One proline marks the place where this target's loose N-terminal tail gives way to its first helix. Tail, proline and helix face together make up most of the surface the binder must cover, with part of a later helix alongside. What does such a site ask of a partner?

The target is an addiction module antidote protein of the HigA family, from Verrucomicrobiae; the sequence shown may be only one of its domains. The binder is a 64-residue minibinder. Nothing here has been tested at the bench: the structures are computed, and each effect on binding is a model's prediction.

Target: MNLKTNPAAGLIHDELEARGIAASRAAEGMHIPRSRLSDIFGGRKGVSVDTALRIERYLGISASLLMRLQADFDLSKATREKGAELKRTIKPLTV
Starting binder: MPVDPAELRRAARRFARRYNLDEDVLLRAAEELRRGRPSSEAAAGLSPGLAEYFYRLYERLAAR

Predicted structure:
């Protein structure tokens, strides 16, 4: 799996768009800086556990779902960046 | 109301392109969801999170 963009960010964006909520208003309701939400949507930051809990409280999106999507993205990125080296240097445990 | 199959297929293709996923995997997941399968069973070839996210898209389409 080679995720091109962060699906956690995409889900949050899609939900705000579907409800017609401006990002600045959402950030105020979540008690996070407006820059935090714009950085998430711009791909400069991931969704932290604290932010996921605030989004869950405000929008009703499961924090667990957001964190699973964030983990999918982080693993995809790390596999692209480090996967070949790890495969060369770490041997699977066998008998 | 049943989701229009053509609309659902277009949404599945857009989702696959957006996240660089296999289009056929998303088209199959879309058909399984339209048939009433839960997101966990429709998810062959998707992570559980991506399957749940796509299911939410499906539900929004079905609500129209």

That proline is the target's P7. Around it lie M1 to N6 in the tail, G10, L11, D14, E15 and A18 on the first helix, and L65, R68, L69 and D72 further along. The binder covers them with its helix 1, the loop after it, and helix 4. Each round substitutes three binder residues in the working design, which changes only when a variant is predicted to bind better.

Round 1: Y19F, L21W, E52Q

Y19, on helix 1, rests against the target's T5 and P7. L21, in the loop, touches the target's M1, and E52, on helix 4, lies against its L65. Is the Y19F, L21W, E52Q variant a stronger binder than the working design?

Result: No, weaker, and by a large predicted margin. The working design stays. F19 still covers T5 and P7 and adds G10, W21 reaches M1 and L3, and Q52 keeps L65 while hydrogen-bonding to R68. These contacts look no poorer than before, so they don't explain the drop.

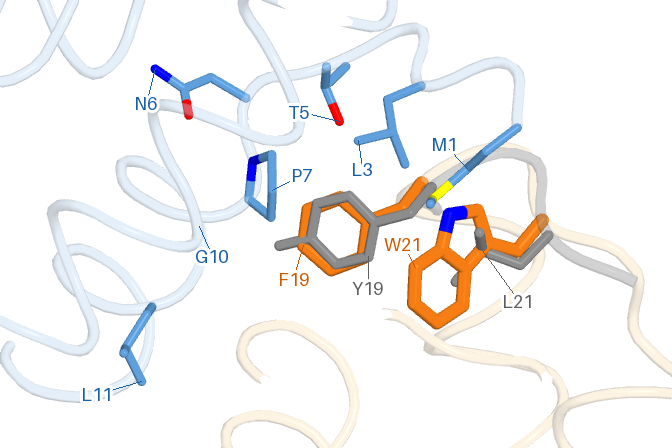
Y19F and L21W beside the target's M1, L3, T5, P7 and G10, with old side chains gray, new ones orange and target residues blue. Only one of the repeated predictions is pictured each time, with dashes for its possible hydrogen bonds; the text goes by what most predictions agree on, which may be fewer bonds.

Round 2: L50R, Y53R, R56Y

All three sit on helix 4. L50 meets the target's M1, P7 and L69. Y53 lies against P7, G10, L11 and L69, and hydrogen-bonds to D14 and to the backbone of G10 and L11. R56 forms a salt bridge with the target's E15. Does this trio raise, lower or preserve binding?

Result: It lowers predicted binding greatly, and the working design is kept. The model no longer places the binder with confidence, so there are no new contacts to read. A likely reason is that two arginines bring charge to a largely nonpolar patch.

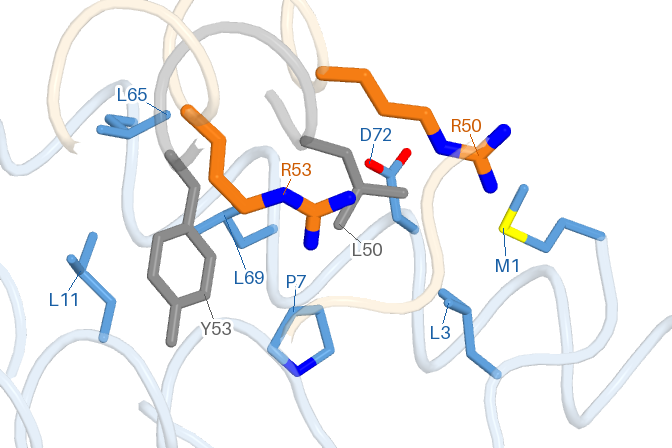
L50R and Y53R near the target's M1, P7, L11, L69 and D72.

Round 3: Y19L, G49M, R56N

Y19 has its contacts with the target's T5 and P7, and R56 its salt bridge with E15. G49, at the start of helix 4, only grazes the target's L65, R68, L69 and D72. Relative to the working design, is this variant a tighter or a looser binder?

Result: Looser, by a wide margin in the prediction, so nothing is carried forward. Again no trustworthy placement emerges. One possible reason is size: methionine is far bulkier than glycine where the two proteins pass close together.

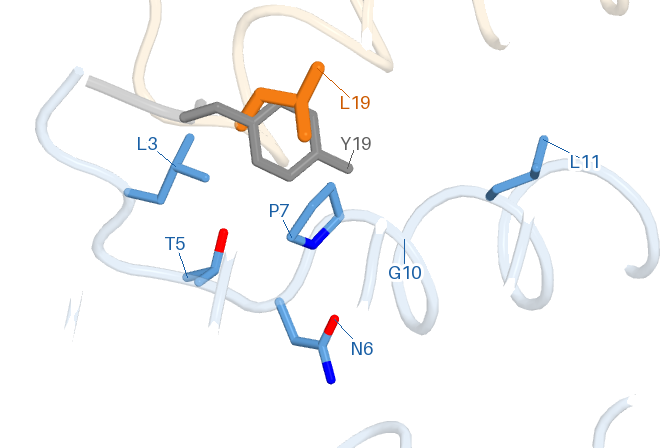
Y19L near the target's T5, N6, P7, G10 and L11.

Round 4: Y19W, L50V, Y53F

Here the changes are milder. Y19 keeps an aromatic ring, L50 stays nonpolar, and Y53 loses only its hydroxyl group. The old residues touch T5 and P7 (Y19), M1, P7 and L69 (L50), and the P7-to-L11 stretch, D14 and L69 (Y53), all on the target. Is the variant a stronger binder?

Result: No, much weaker by prediction, and the working design stands. W19 spreads over T5, N6, P7 and G10, but V50 keeps only M1, and F53 keeps P7, L11 and L69 without any hydrogen bond. R60 also loses its contact with the target's A18. The missing hydroxyl at position 53 probably matters, though the other changes may share the blame.

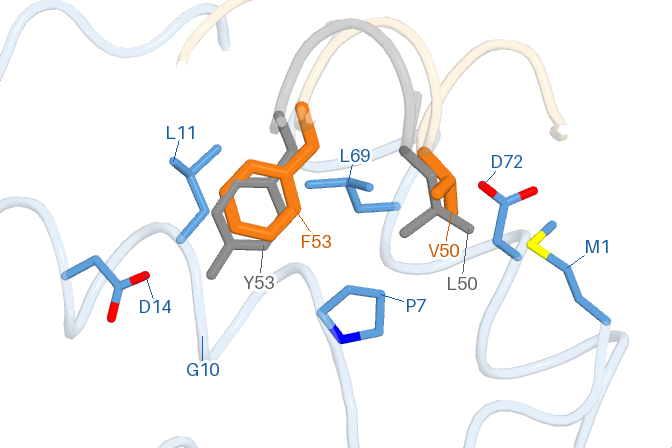
Y53F and L50V near the target's M1, P7, G10, L11, D14 and L69.

Round 5: Y19N, L21H, E52M

Y19 touches the target's T5 and P7, L21 its M1, and E52 its L65. Do asparagine, histidine and methionine in their places raise, lower or preserve binding?

Result: They are predicted to lower it, and by a lot; the working design is unchanged. The complex has no reliable modelled arrangement. Asparagine is small and polar, so it probably cannot replace the broad ring of Y19 against the proline.

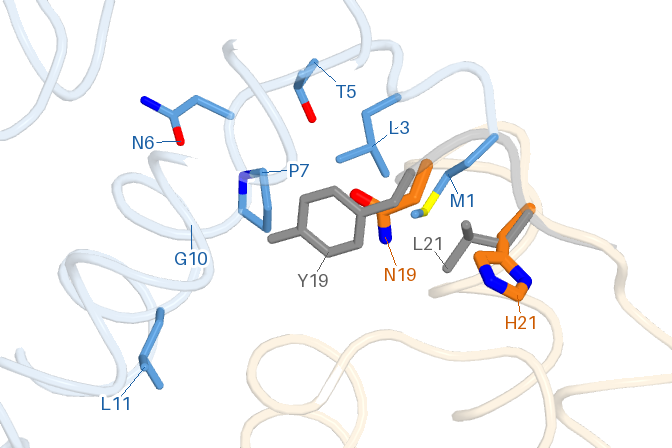
Y19N and L21H, laid onto the earlier design's pose, near the target's M1, L3, T5 and P7.

Round 6: Y19Q, L21H, E52S

This round keeps the same histidine at 21, but puts glutamine at 19 and serine at 52. The residues replaced are again those that meet T5 and P7, M1, and L65 on the target. Tighter or looser than the working design?

Result: Looser, with a large predicted loss, and the working design remains. The model is again unsure where the binder sits. Glutamine is longer than asparagine but still has no ring, which may be the shortfall. Because H21 is present in both rounds, neither position can be judged alone.

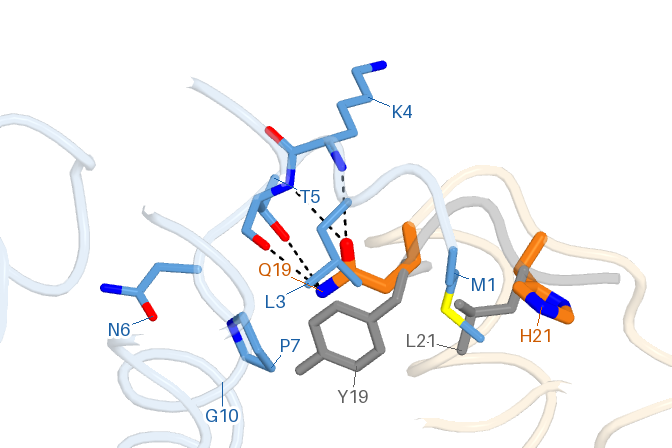
Y19Q and L21H near the target's M1, L3, T5, N6 and P7.

Round 7: S47A, R56I, R60Q

S47, in the loop before helix 4, hydrogen-bonds to the target's D72. R56 and R60 both form salt bridges with E15, and R60 also lies against A18. Is a variant with none of these three side chains a stronger binder?

Result: No, it is predicted to be weaker, plainly but not drastically. The working design stays. A47 now touches M1, I56 rests on L11, Q60 hydrogen-bonds to E15, and L57 gains a contact with D14. The likely cost is charge: E15 loses both of its positive partners at once.

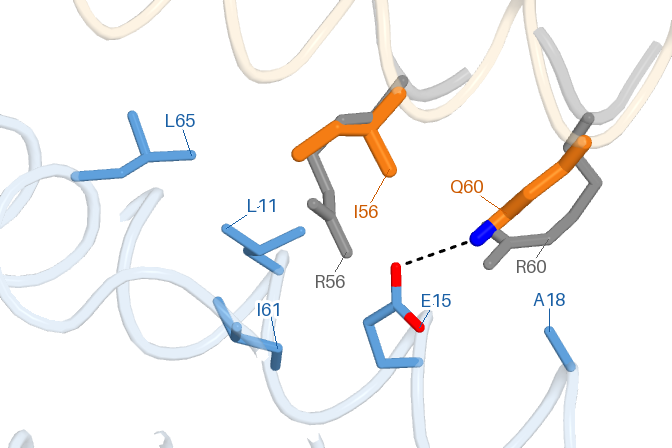
R56I and R60Q near the target's L11, E15, A18 and L65.

Round 8: R13P, Y19A, N20D

R13, on helix 1, has no steady contact with the target. Y19 meets T5 and P7. N20, in the loop, hydrogen-bonds to the backbone of the target's N2 and lies against its K4. Does this combination raise, lower or preserve binding?

Result: It lowers it sharply, according to the model, and is not carried forward. No confident interface is left to describe. Proline generally disrupts a helix, so R13P may harm the binder's own fold, even from a position that doesn't touch the target.

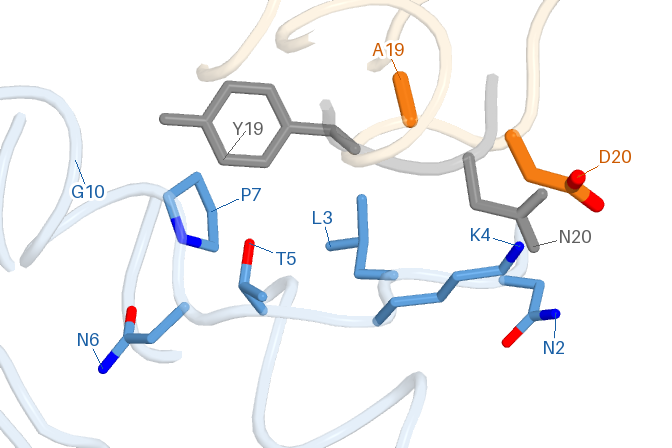
Y19A and N20D near the target's N2, K4, T5 and P7.

Round 9: G49Y, E52S, Y53H

G49 makes only slight contact with the target's L65, R68, L69 and D72. E52 lies against L65, and Y53 supplies its contacts and hydrogen bonds around P7, G10, L11, D14 and L69. Relative to the working design, is the variant tighter or looser?

Result: Looser, and the predicted gap is large. The working design holds, and the variant's placement is unresolved. Tyrosine in place of glycine probably crowds the close approach at 49, but S52 and H53 could contribute as well.

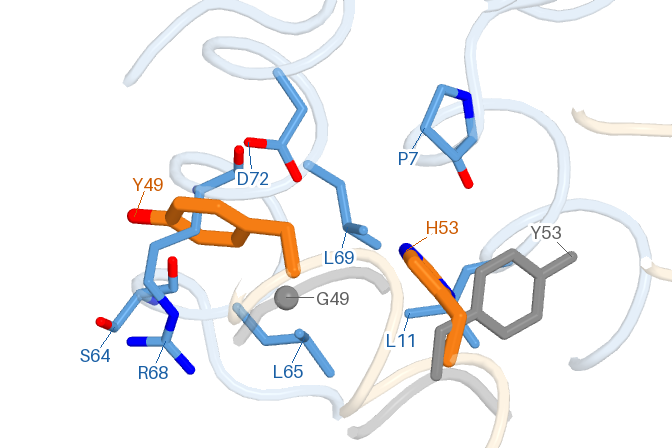
Y53H and G49Y, laid onto the earlier design's pose, near the target's P7, L11, L65, R68 and L69.

Round 10: N20I, G49L, L50V

N20 holds the backbone of the target's N2 and touches K4. G49 skims the later helix, and L50 covers M1, P7 and L69. Is the variant, now more nonpolar, a stronger binder?

Result: No, far weaker by prediction, and the working design is kept. No contact can be assigned with confidence. Isoleucine's side chain cannot hydrogen-bond, so the hold on N2 is probably lost, though leucine at 49 is also a large change.

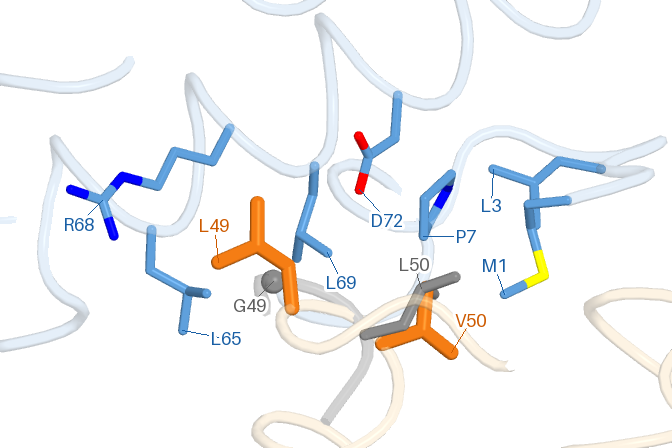
L50V and G49L near the target's M1, P7, L65, R68 and L69.

Round 11: Y19T, S47N, E52Y

Y19 touches the target's T5 and P7, S47 hydrogen-bonds to D72, and E52 rests by L65. Does the substitution of threonine, asparagine and tyrosine raise, lower or preserve binding?

Result: It lowers predicted binding by a large amount, leaving the working design in place. The modelled complex is not dependable. Threonine is much smaller than tyrosine and has no ring, a plausible weakness at position 19.

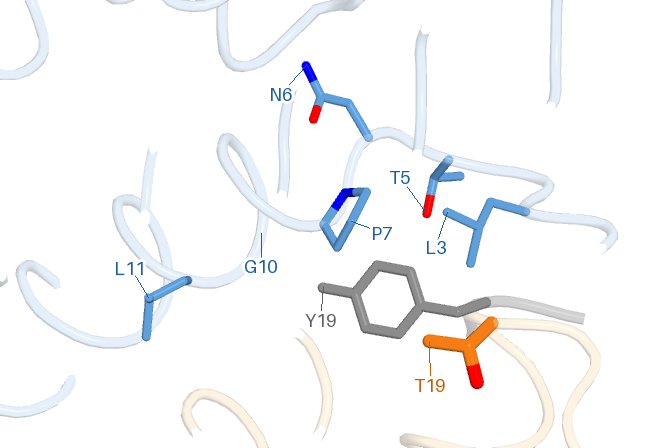
Y19T near the target's T5, N6, P7, G10 and L11.

Round 12: R18K, G49A, A51G

R18, on helix 1, forms a salt bridge with the target's D14. G49 barely reaches the later helix, and A51, on helix 4, has no steady contact with the target. Tighter or looser than the working design?

Result: Tighter, a plain predicted improvement, so this variant becomes the working design. K18 keeps the salt bridge with D14, and its backbone hydrogen-bonds to T5. A49 now rests on R68 and L69, while G51 still touches nothing. Alanine may help by adding a little nonpolar surface without much bulk, but the three substitutions are not separated.

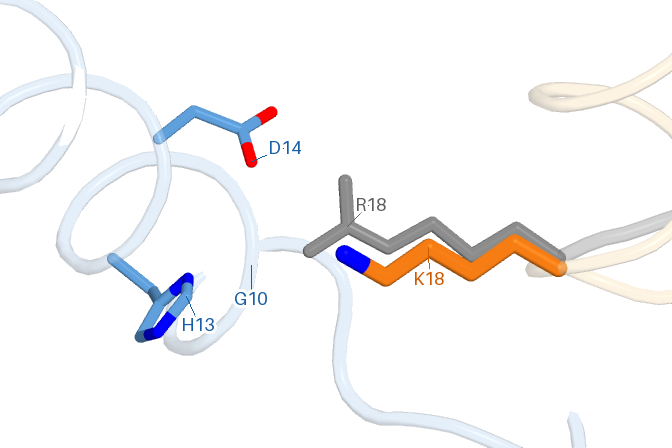
R18K near the target's G10, H13 and D14.

Round 13: Y19F, L50Y, Y53E

In the new working design, Y19 still meets T5 and P7, and L50 covers P7 and L69. Y53 keeps its contacts around P7, G10, L11 and L69 and its hydrogen bonds, including the one to D14. Is this variant a stronger binder?

Result: No, it is much weaker in the prediction, and the working design stays. The binder's position is not confidently modelled. Glutamate at 53 would probably put a negative charge near the target's negative D14.

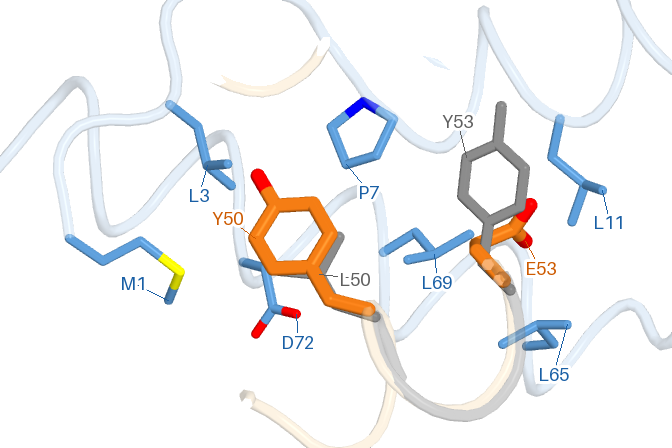
Y53E and L50Y, laid onto the earlier design's pose, near the target's P7, L11, L65 and L69.

Round 14: A43T, R56M, E59Q

A43, on helix 3, and E59, on helix 4, have no steady contact with the target. R56 forms a salt bridge with E15, which R60 also engages. Does giving up one of those two bridges raise, lower or preserve binding?

Result: It raises predicted binding plainly, and the variant becomes the working design. M56 rests against L11, T43 and Q59 remain away from the target, and Y53 loses its contact with G10 but keeps its hydrogen bonds. Methionine's nonpolar side chain suits leucine, a possible reason, though the other two substitutions may also matter.

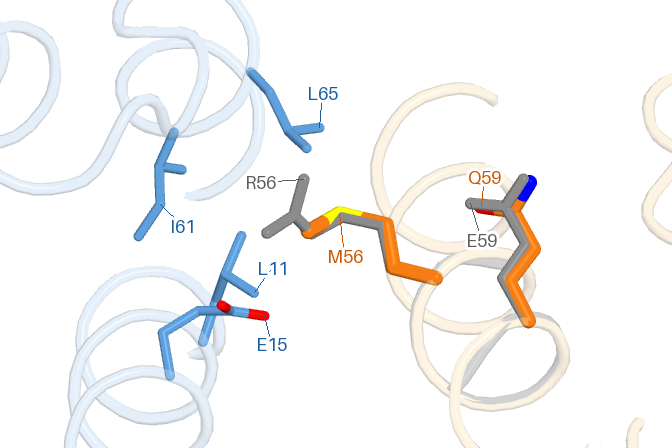
R56M and E59Q near the target's L11, E15 and L65.

Round 15: M1S, L50I, M56R

The binder's own M1 makes no steady contact with the target. L50 covers P7 and L69, and M56 touches L11. With arginine restored at 56, is the variant tighter or looser?

Result: Neither; the predicted affinity is about the same, and the working design is retained. I50 covers P7 and L69 just as leucine does, R56 regains its salt bridge with E15, and Y53 touches G10 again. Isoleucine and leucine are similar in size and polarity, which fits the small effect.

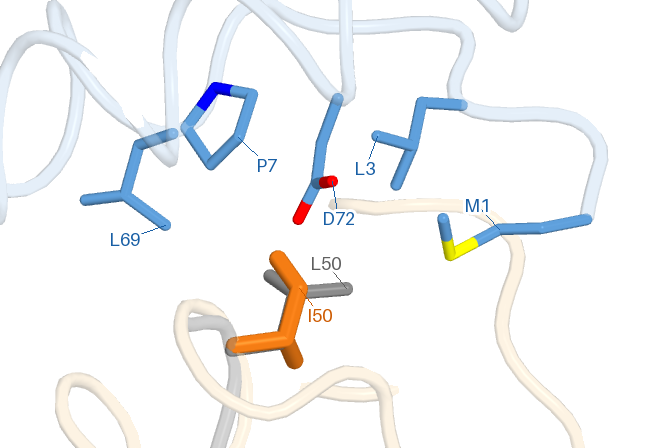
L50I near the target's M1, P7, L69 and D72.

Round 16: K18Q, L50E, E52L

K18 pairs with the target's D14, and its backbone hydrogen-bonds to T5. L50 covers P7 and L69. E52 touches L65 and now forms a salt bridge with R68. Is the variant a stronger binder?

Result: No, weaker by a large predicted margin, so the working design is unchanged. The model cannot settle the complex. Glutamine and leucine are uncharged, so the salt bridges to D14 and R68 cannot form, a likely part of the loss.

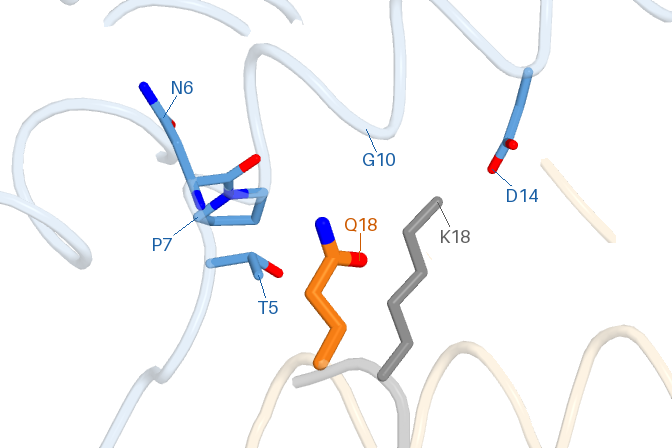
K18Q near the target's T5, P7, G10 and D14.

Round 17: A49F, E52W, Y53L

A49 rests on the target's R68 and L69. E52 touches L65 and pairs with R68. Y53 covers P7, L11 and L69 and hydrogen-bonds to D14 and to the backbone of G10 and L11. Do three nonpolar side chains here raise, lower or preserve binding?

Result: They lower it heavily, by the model's estimate, and the working design stays. No clear interface is predicted. Leucine cannot make tyrosine's hydrogen bonds, which probably hurts, though the added bulk at 49 and 52 may hurt too.

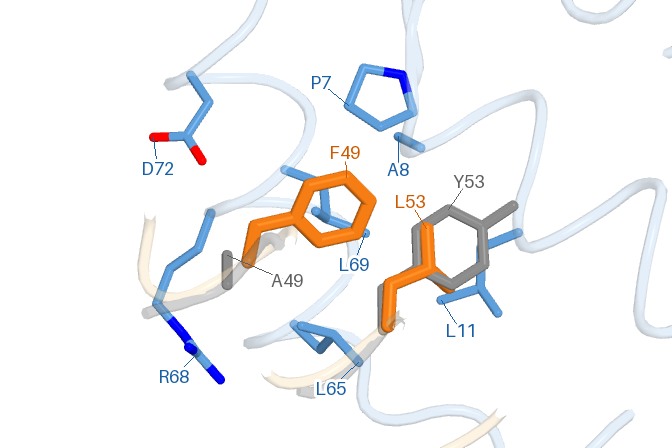
A49F and Y53L, laid onto the earlier design's pose, near the target's P7, L11, L65, R68 and L69.

Round 18: A49D, E52Q, R60G

A49 and E52 have the contacts just described. R60 forms a salt bridge with the target's E15 and lies against A18. Relative to the working design, is the variant tighter or looser?

Result: Looser, a plain predicted loss, and the working design is kept. D49 still touches R68 and L69 and pairs with R68, but sits near the like-charged D72. Q52 keeps L65 and hydrogen-bonds to R68, while G60 scarcely meets A18. Y19, Y53 and M56 gain contacts with L3, G10 and E15 respectively, but K18 loses its salt bridge with D14, S47 its hydrogen bond with D72, and L50 its contact with L69. Glycine has no charged side chain to offer E15, one probable cost.

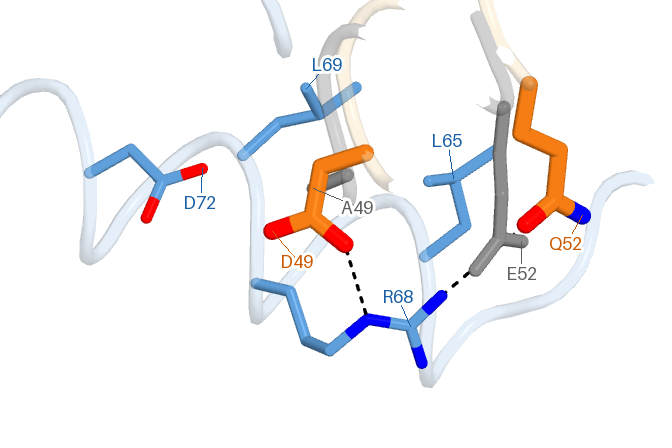
A49D and E52Q near the target's L65, R68, L69 and D72.

The best design overall is the one from round 14. It carries R18K, A43T, G49A, A51G, R56M and E59Q, and is predicted to bind better than the start.

Final binder: MPVDPAELRRAARRFARKYNLDEDVLLRAAEELRRGRPSSEATAGLSPALGEYFYMLYQRLAAR

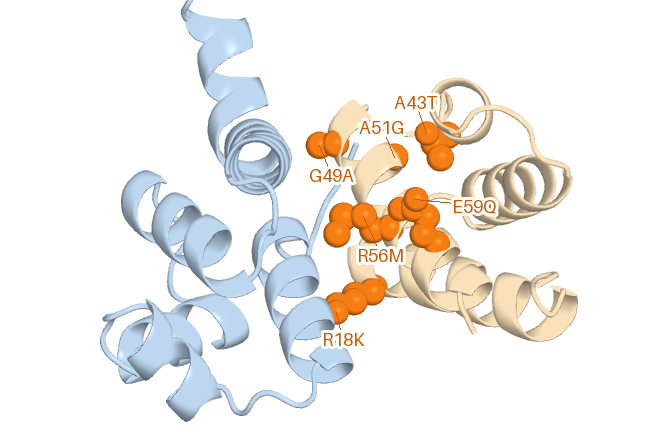
The whole final complex, with the target pale blue, the binder pale orange and the side chains that differ from the start as orange spheres.

What does this target want from a binder? Above all, the predictions favor keeping tyrosine at 53, where one side chain combines nonpolar contact with hydrogen bonds to D14 and the backbone of G10 and L11. Every variant that changes it is predicted to be far weaker, phenylalanine included, though always alongside other substitutions. Tyrosine at 19, against T5 and P7, has the same record and the same caveat.

Position 50 wants a nonpolar side chain of leucine's size: isoleucine appears acceptable, while valine, tyrosine and charged residues occur only in much weaker variants. Position 49 wants something small, and alanine is in the best design. Larger residues there accompany large losses, and aspartate a plain one.

Charge should answer charge. A positive residue at 18 suits D14, glutamate at 52 suits R68, and arginine at 60 suits E15. Position 56 is more forgiving, since methionine and arginine both appear in designs of similar predicted strength. In the loops, N20 and S47 are best kept for their hydrogen bonds to N2 and D72, though no round tests either alone. What the predictions advise against is charge at 50 or 53, bulk at 49, and proline within helix 1.